The target is Lmo2424, a protein from Listeria, and the sequence used here may be just one domain of it. The site spans helices and neighbouring loops, mixing hydrophobic side chains with acidic ones. The binder is an antibody Fv, numbered sequentially along each chain. All structures and binding outcomes here come from prediction, and none has been measured.

Target sequence: MRTAQKKGEDFVVFFFTPMCGSCQIASRLVDVVIEADGIQTEVAKVNLNYVPDIAQSLEITSVPALVKFKNGQPADLSYQLHDATAIFEFLYSE

Starting Fv: VH: EVQLVESGGGVVQPGGSLRLSCVASGFTFSGFHANWVRQAPGKGLEWVAFVSKDGSEKYYAESVRGRFTISRDDSKNTVFLQMDSLRPEDTAIYYCAKSIRLRRYGYPTNLIIHWGQGTLVTVSS VL: QSALTQPASVSGSPGQSITISCTGTTSDFGENTYVSWYQQHPGKAPKAIIFDRLPLDSGISNRFSGSKFGNTASLTISGLQAEDEADYYCAASASSEPALFGGGTKVTVL

Co-folded model of the target and the binder:
């Protein structure tokens, strides 16, 4: 994650914690959606407990969360990870 | 709050025509493929037609090929099914359904993720 | 008629596990073919519940799971409950048929 930010790349991060049941479901939905036609976005999965400074700076208040980065900078945030449609729309929107 | 709302069903004589509509809301319609799936009374599900998100691919079940035409108008978030030369065996509830298409190891899979509530078509004299 | 074969009915008592089979020909089911499962309660539209082995949203109980061996996919419902009484359909994709449904299985909770 930090390396991709330094290179100014476009990517998405999925934030989770290990004891989060809804994160497990959301993580598997992300795995399905990234294989869909029209999705070319790379998604990294990050345990939020290891990056508290990033959690604070991004103002992440809940997991699971998706954060979209453009040119290495945070551009969008979503907590709407309850089904494949919601995740697809977040990733599809460029 | 994904919604797909079908309309245009009704009673029609054999040889007649109907046009079904499906209005989408609560999602970015242009990102998804569209399907019509029907269910005759007391029977199972039968896929009828597919149109890709960009409209470039259309597929039809053999039972309806040449009689039914699927189309989409993304400016109105609407999918259509034009049904011509209707037969009694076309009597069914017609569902609109949205899908994504997954590629894994080269074999595409059409995953239907949401269904409308359906509209009834009855072909009877 | 259907290229995917399901039993017409399966029944079980509350708390039991049941399995619904979905068998296709080799041309319908390869090693890389994914199967989806749909639940339909009486008078209602179908609802997608399982893709491959996994629930499709957070509202689907983890009592539902899928598997596939050879040309047979299976849907397993553990801890059977009254609300599981419904019709269940498997589906797969073929090159010219984006959705190929099984004939459906009625699940009865005794």

In the starting model, heavy-chain CDR-H3 lies along target V32 and E35 to D37. CDR-H1 meets target F88 and E89, while light-chain CDR-L2 reaches target R28, H82 and D83. Each design is built on, and compared with, the best design so far.

Heavy-chain I100H + light-chain S58R is predicted to be deleterious. I100 rests against target A36 and F88, and S58 shares a backbone hydrogen bond with target H82. Histidine may be too polar for that hydrophobic spot, or arginine too bulky for its own, but the variant cannot be placed reliably enough to tell.

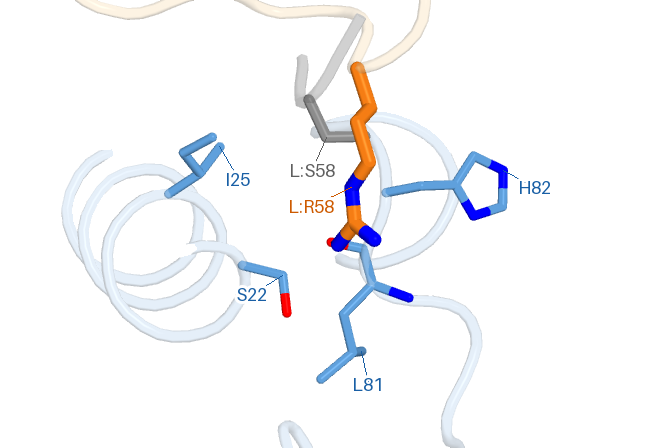
Light-chain S58R near target I25, L81 and H82, with the old side chain gray, the new one orange and target residues blue. In every panel, a dashed line is a polar contact in that particular model; the description keeps to bonds found in a majority of the models.

With heavy-chain R101K + L102P, predicted binding is reduced. R101 holds target D37 through a salt bridge and a backbone hydrogen bond, while L102 covers target V32, E35 and A36. Lysine keeps the charge, but proline restricts the backbone and could distort this stretch. The new binding geometry is uncertain.

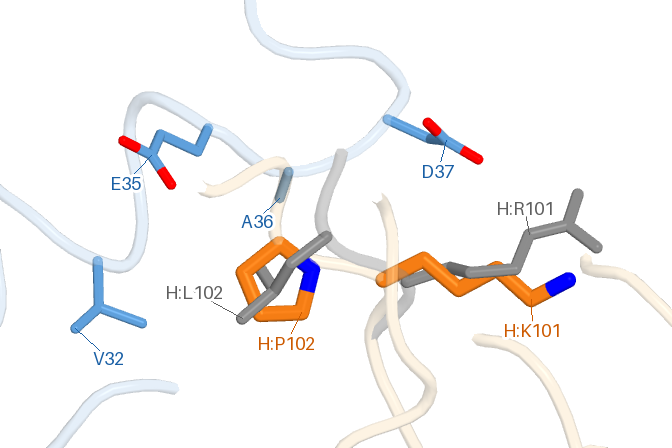
Heavy-chain R101K and L102P, overlaid on the earlier design's pose, with target V32, E35, A36 and D37.

Heavy-chain I100T + R103S + L111F gives a large predicted loss. Threonine offers less hydrophobic surface to target A36 and F88. R103 bonds to target E35 through its backbone, and L111 only grazes target V32. With no dependable model of this complex, the responsible mutation is unclear.

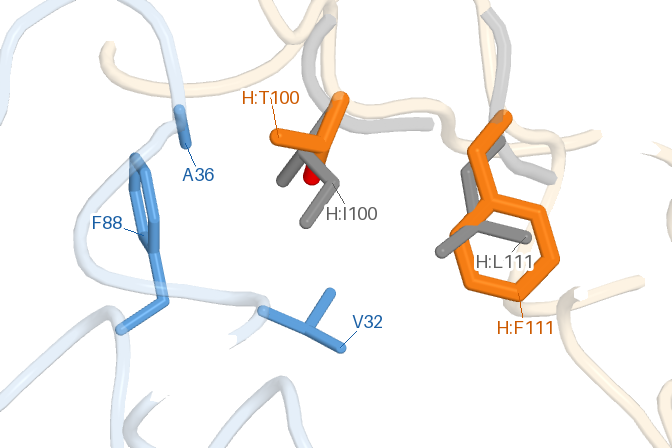
Heavy-chain I100T and L111F, overlaid on the earlier design's pose, with target V32, A36 and F88.

Heavy-chain I113S + light-chain L54Y ranks far lower. I113 has only a glancing contact with target T85, whereas L54 leans on target R28. Serine might undersupport the CDR-H3 base, or tyrosine might crowd the target, though the prediction settles on no clear arrangement.

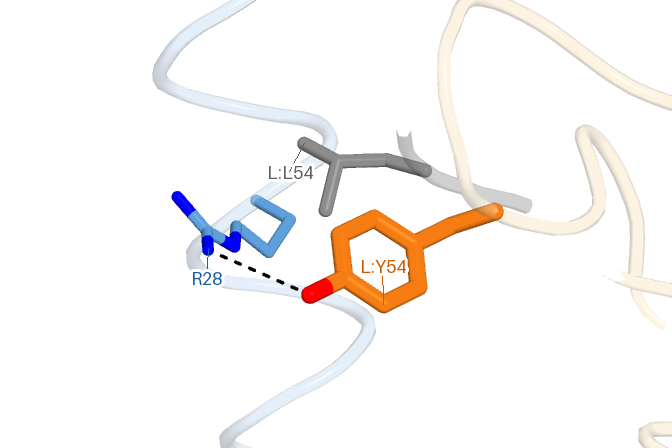
Light-chain L54Y beside target R28.

Heavy-chain L102D + R103N is predicted to be harmful. The variant's placement is unreliable, but the chemistry suggests a reason. Aspartate replaces a leucine touching target V32 and E35, and losing arginine makes the loop still less positive opposite an acidic surface.

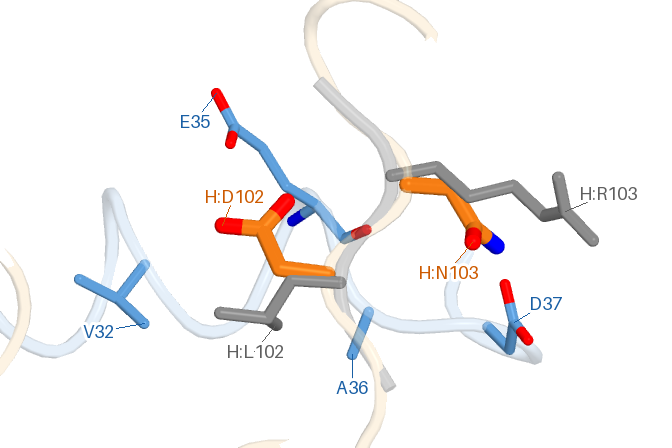
Heavy-chain L102D and R103N, overlaid on the earlier design's pose, with target V32, E35, A36 and D37.

Heavy-chain F27G + G31K + K53D leaves predicted binding essentially unchanged and is not kept. All three original residues touch the target only lightly. K31 now lies against target Y92, G27 still brushes target E89, and D53 has no steady contact. Elsewhere, heavy-chain R103 gains contact with target D37, while heavy-chain K98 loses its hydrogen bond to target T85. Gains and losses may cancel.

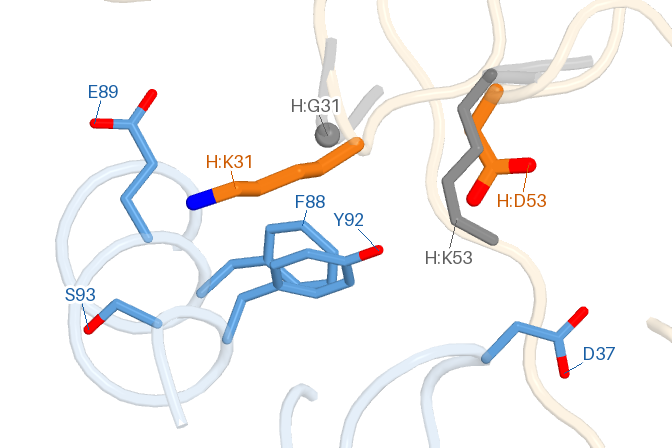
Heavy-chain G31K and K53D with target D37, F88, E89 and Y92.

For heavy-chain G26Y + R101Y + light-chain F51D, predicted binding is sharply reduced. G26 has no regular contact, but tyrosine cannot reproduce the R101 salt bridge to target D37. Aspartate also puts a charge where F51 meets hydrophobic target V32. Either could matter, and no trustworthy pose emerges to separate them.

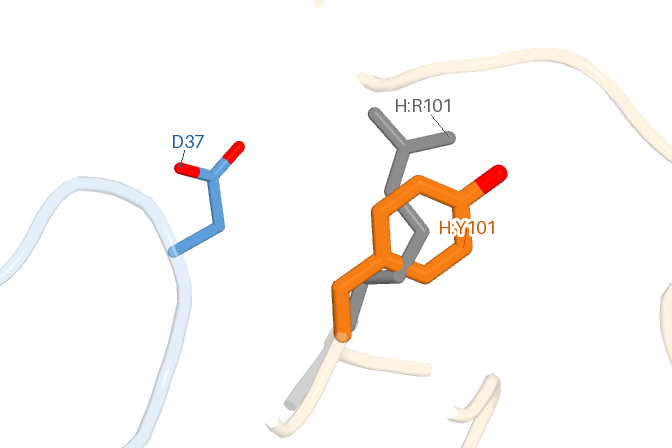
Heavy-chain R101Y beside target D37.

Heavy-chain G31K + A34M gives a large predicted gain and becomes the best design so far. Where glycine only skims the surface, K31 forms a salt bridge with target E89 and lies against target Y92. Heavy-chain K53 also engages target D37 and Y92, while position 34 stays off the interface. The earlier design with G31K lacked both this salt bridge and K53, so the lysine's value may depend on its surroundings, possibly including M34.

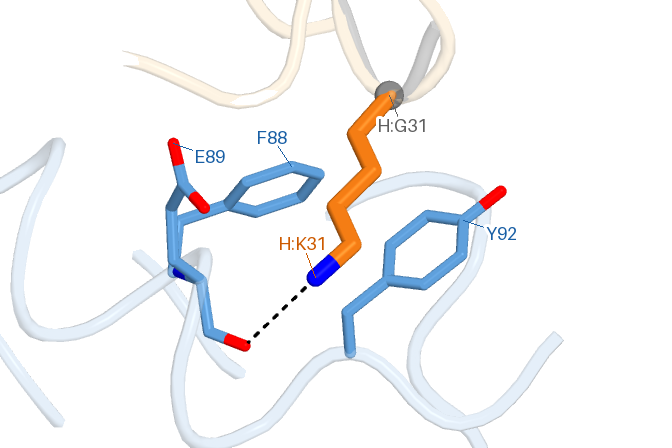
Heavy-chain G31K with target F88, E89 and Y92.

Heavy-chain R101G + light-chain L56I ranks lower. Glycine preserves the backbone hydrogen bond to target D37 but gives up the salt bridge, and I56 lacks the backbone bond that L56 makes with target A84. The salt bridge from heavy-chain K31 to target E89 also disappears, suggesting that the disturbance spreads.

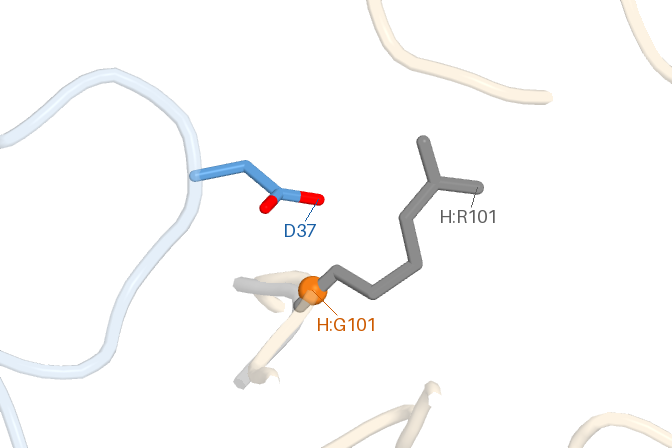
Heavy-chain R101G beside target D37.

Heavy-chain F32V + R103S + light-chain L54I is predicted to be strongly deleterious. F32 spans target T85, F88 and E89, an area valine is probably too small to cover. The other mutations alter residues touching target E35 and R28. The resulting complex is too uncertain to apportion the loss.

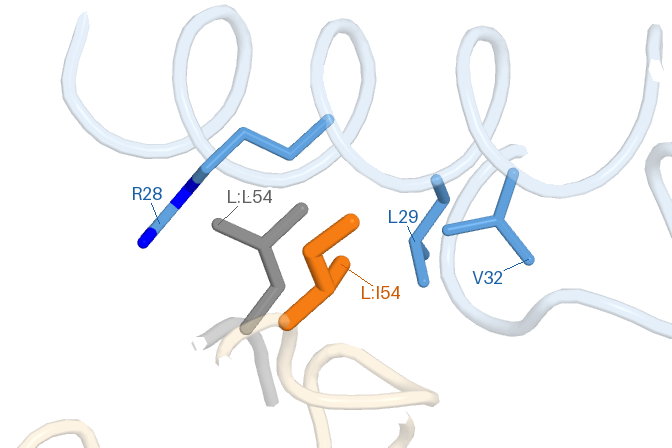
Light-chain L54I with target R28, L29 and V32.

Heavy-chain T109I + I113L is predicted to be beneficial and is carried forward. I113 only brushes target A84 and T85, whereas L113 settles against A84, perhaps because leucine branches farther from the backbone. Position 109 has no steady target contact before or after, though it could influence the loop's shape.

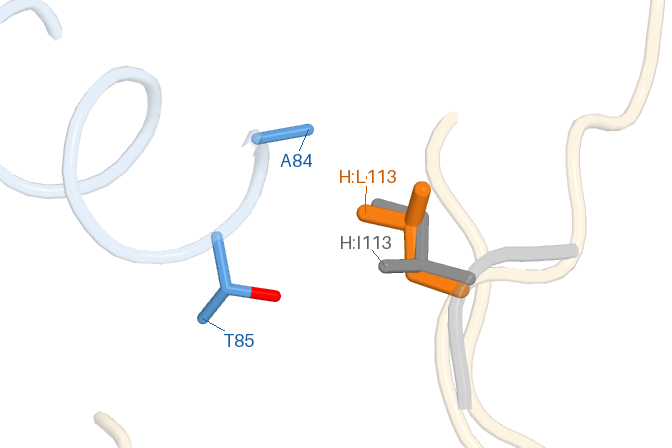
Heavy-chain I113L with target A84 and T85.

With heavy-chain F27I + Y105R + light-chain L54I, predicted binding is improved, making this the best design so far. Position 27 stays marginal and position 105 off the interface. I54 keeps target R28 and V32 but lets go of L29. Light-chain R53 gains a hydrogen bond from its backbone to target R28, and heavy-chain K31 reaches target F88. Small adjustments or added positive charge may explain the gain. L54I also appears in the unfavourable F32V design, so its own contribution is unresolved.

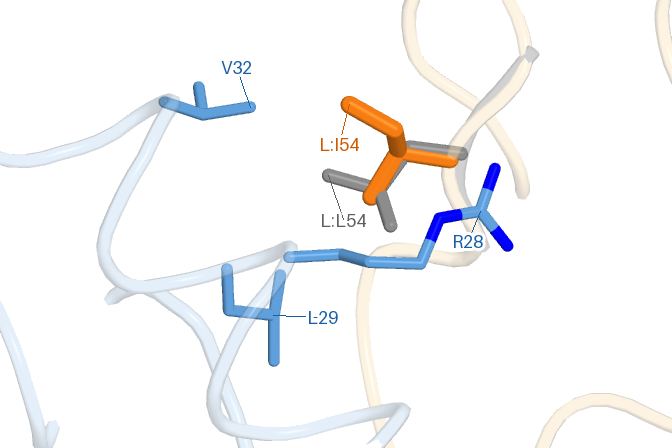
Light-chain L54I with target R28, L29 and V32.

Heavy-chain L102I + L113H ranks far lower. I102 keeps target V32 and A36 and adds E35. H113 keeps target A84, adds D83 and hydrogen-bonds to T85. These contacts do not explain the result, although partly burying a polar histidine or branching close to the backbone could carry a cost.

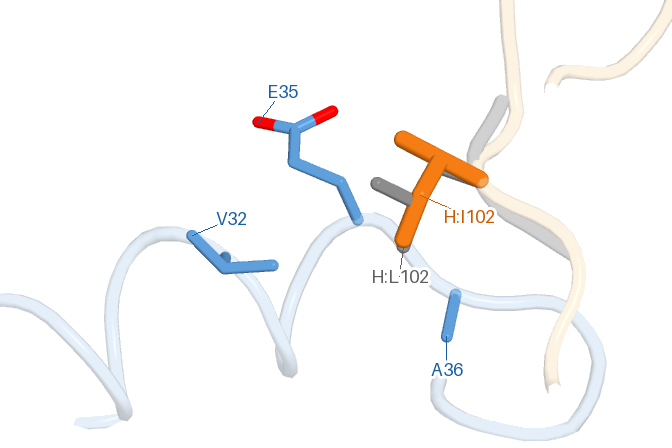
Heavy-chain L102I with target V32, E35 and A36.

Heavy-chain I27Y + R101Q is predicted to be neutral and is not adopted. Position 27 still just skims target T85 and E89. Q101 keeps the backbone bond to target D37 without the salt bridge, but heavy-chain K53 now forms one with D37. That replacement may be why the arginine can be spared here.

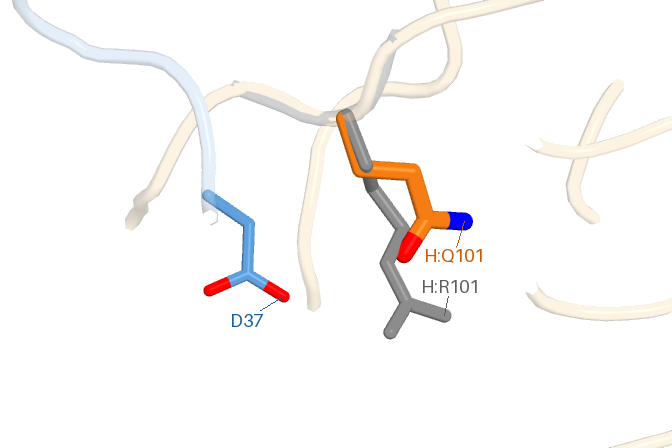
Heavy-chain R101Q beside target D37.

Heavy-chain K31Y + light-chain D57L brings a predicted loss. Tyrosine spreads over target F88, E89, Y92 and S93, but lacks the lysine's salt bridge and hydrogen bond to E89. Heavy-chain K53 also loses its bonds to target Y92 and E94. L57 touches target D83 as D57 does. The broader contact apparently fails to replace those polar interactions.

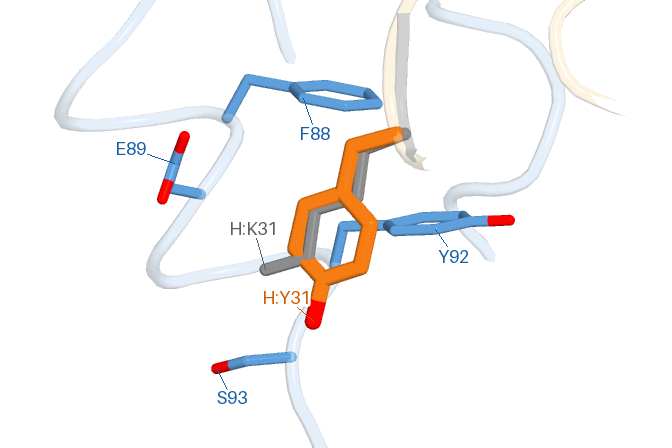
Heavy-chain K31Y with target F88, E89, Y92 and S93.

Heavy-chain F32S + R103K is predicted to be very harmful. Serine loses the hold F32 has on target T85, F88 and E89, and neighbouring K31 loses its bonds to E89. K103 retains the backbone bond to target E35 and touches D37, but lacks arginine's hydrogen bonds to the backbone of target A36 and I39. Both changes plausibly contribute.

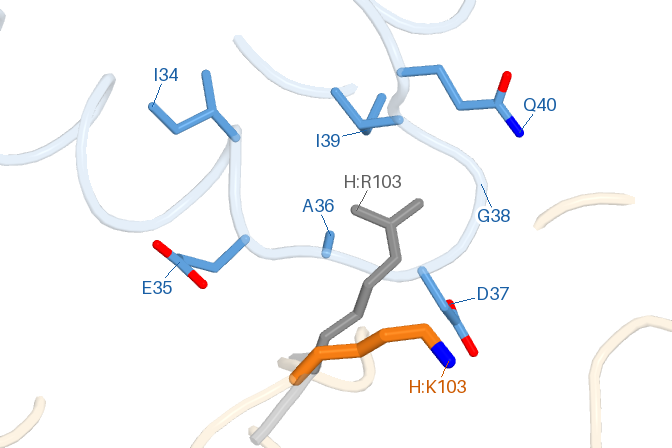
Heavy-chain R103K with target E35, A36, D37 and I39.

With heavy-chain I27A + R101G, predicted binding is greatly reduced. A27 loses the light contact with target T85 and E89, and nearby T28 and K31 each lose a bond to E89. G101 keeps only its backbone bond to target D37. Unlike in the glutamine design, no replacement salt bridge appears, and glycine may also loosen the loop.

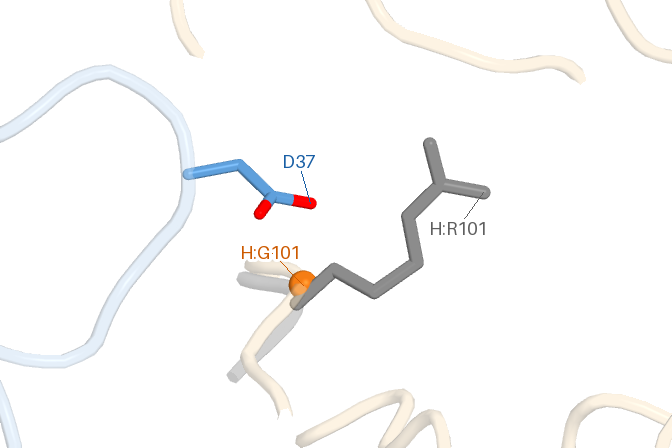
Heavy-chain R101G beside target D37.

The best design overall carries heavy-chain F27I + G31K + A34M + Y105R + T109I + I113L and light-chain L54I. It ranks far higher than the starting Fv, and its interface is modelled with confidence.

Final Fv: VH: EVQLVESGGGVVQPGGSLRLSCVASGITFSKFHMNWVRQAPGKGLEWVAFVSKDGSEKYYAESVRGRFTISRDDSKNTVFLQMDSLRPEDTAIYYCAKSIRLRRRGYPINLILHWGQGTLVTVSS VL: QSALTQPASVSGSPGQSITISCTGTTSDFGENTYVSWYQQHPGKAPKAIIFDRIPLDSGISNRFSGSKFGNTASLTISGLQAEDEADYYCAASASSEPALFGGGTKVTVL

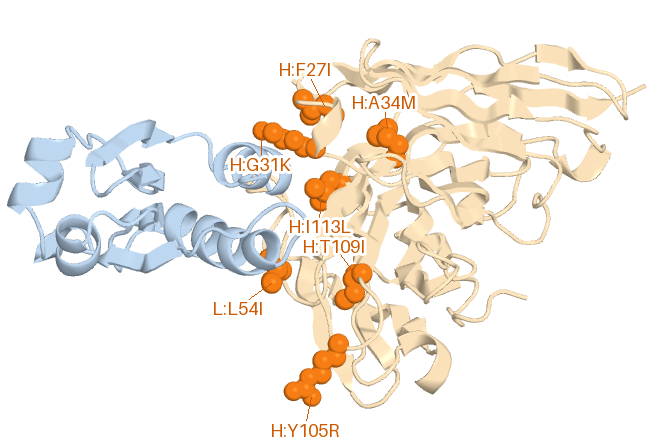
The final complex, with the target pale blue, the binder pale orange and side chains that differ from the start shown as orange spheres.

The predictions favor a binder that meets this target's acidic residues with positive charges: heavy-chain K31 at target E89, K53 at E94, R101 at D37 and R104 at E35. Glutamine appears tolerable at heavy-chain 101 when another residue pairs with D37. Heavy-chain R103 adds hydrogen bonds to the target backbone, while heavy-chain T28 bonds to target E89, and heavy-chain K98 and H114 to target T85.

They also favor well-fitted hydrophobic side chains: aromatic heavy-chain F32 and aliphatic I100 at target F88, heavy-chain L102 with light-chain F51 and I54 around target V32, and heavy-chain L113 at target A84. Backbone hydrogen bonds from heavy-chain 101 and 103 and light-chain 56 and 58 help frame the modelled interface.

Since the mutations come in groups, the cautions are inferences. The predictions argue against shrinking heavy-chain F32, placing polar or charged residues at the hydrophobic positions, putting glycine or proline at heavy-chain 101 or 102 respectively, and trading salt bridges for extra surface contact.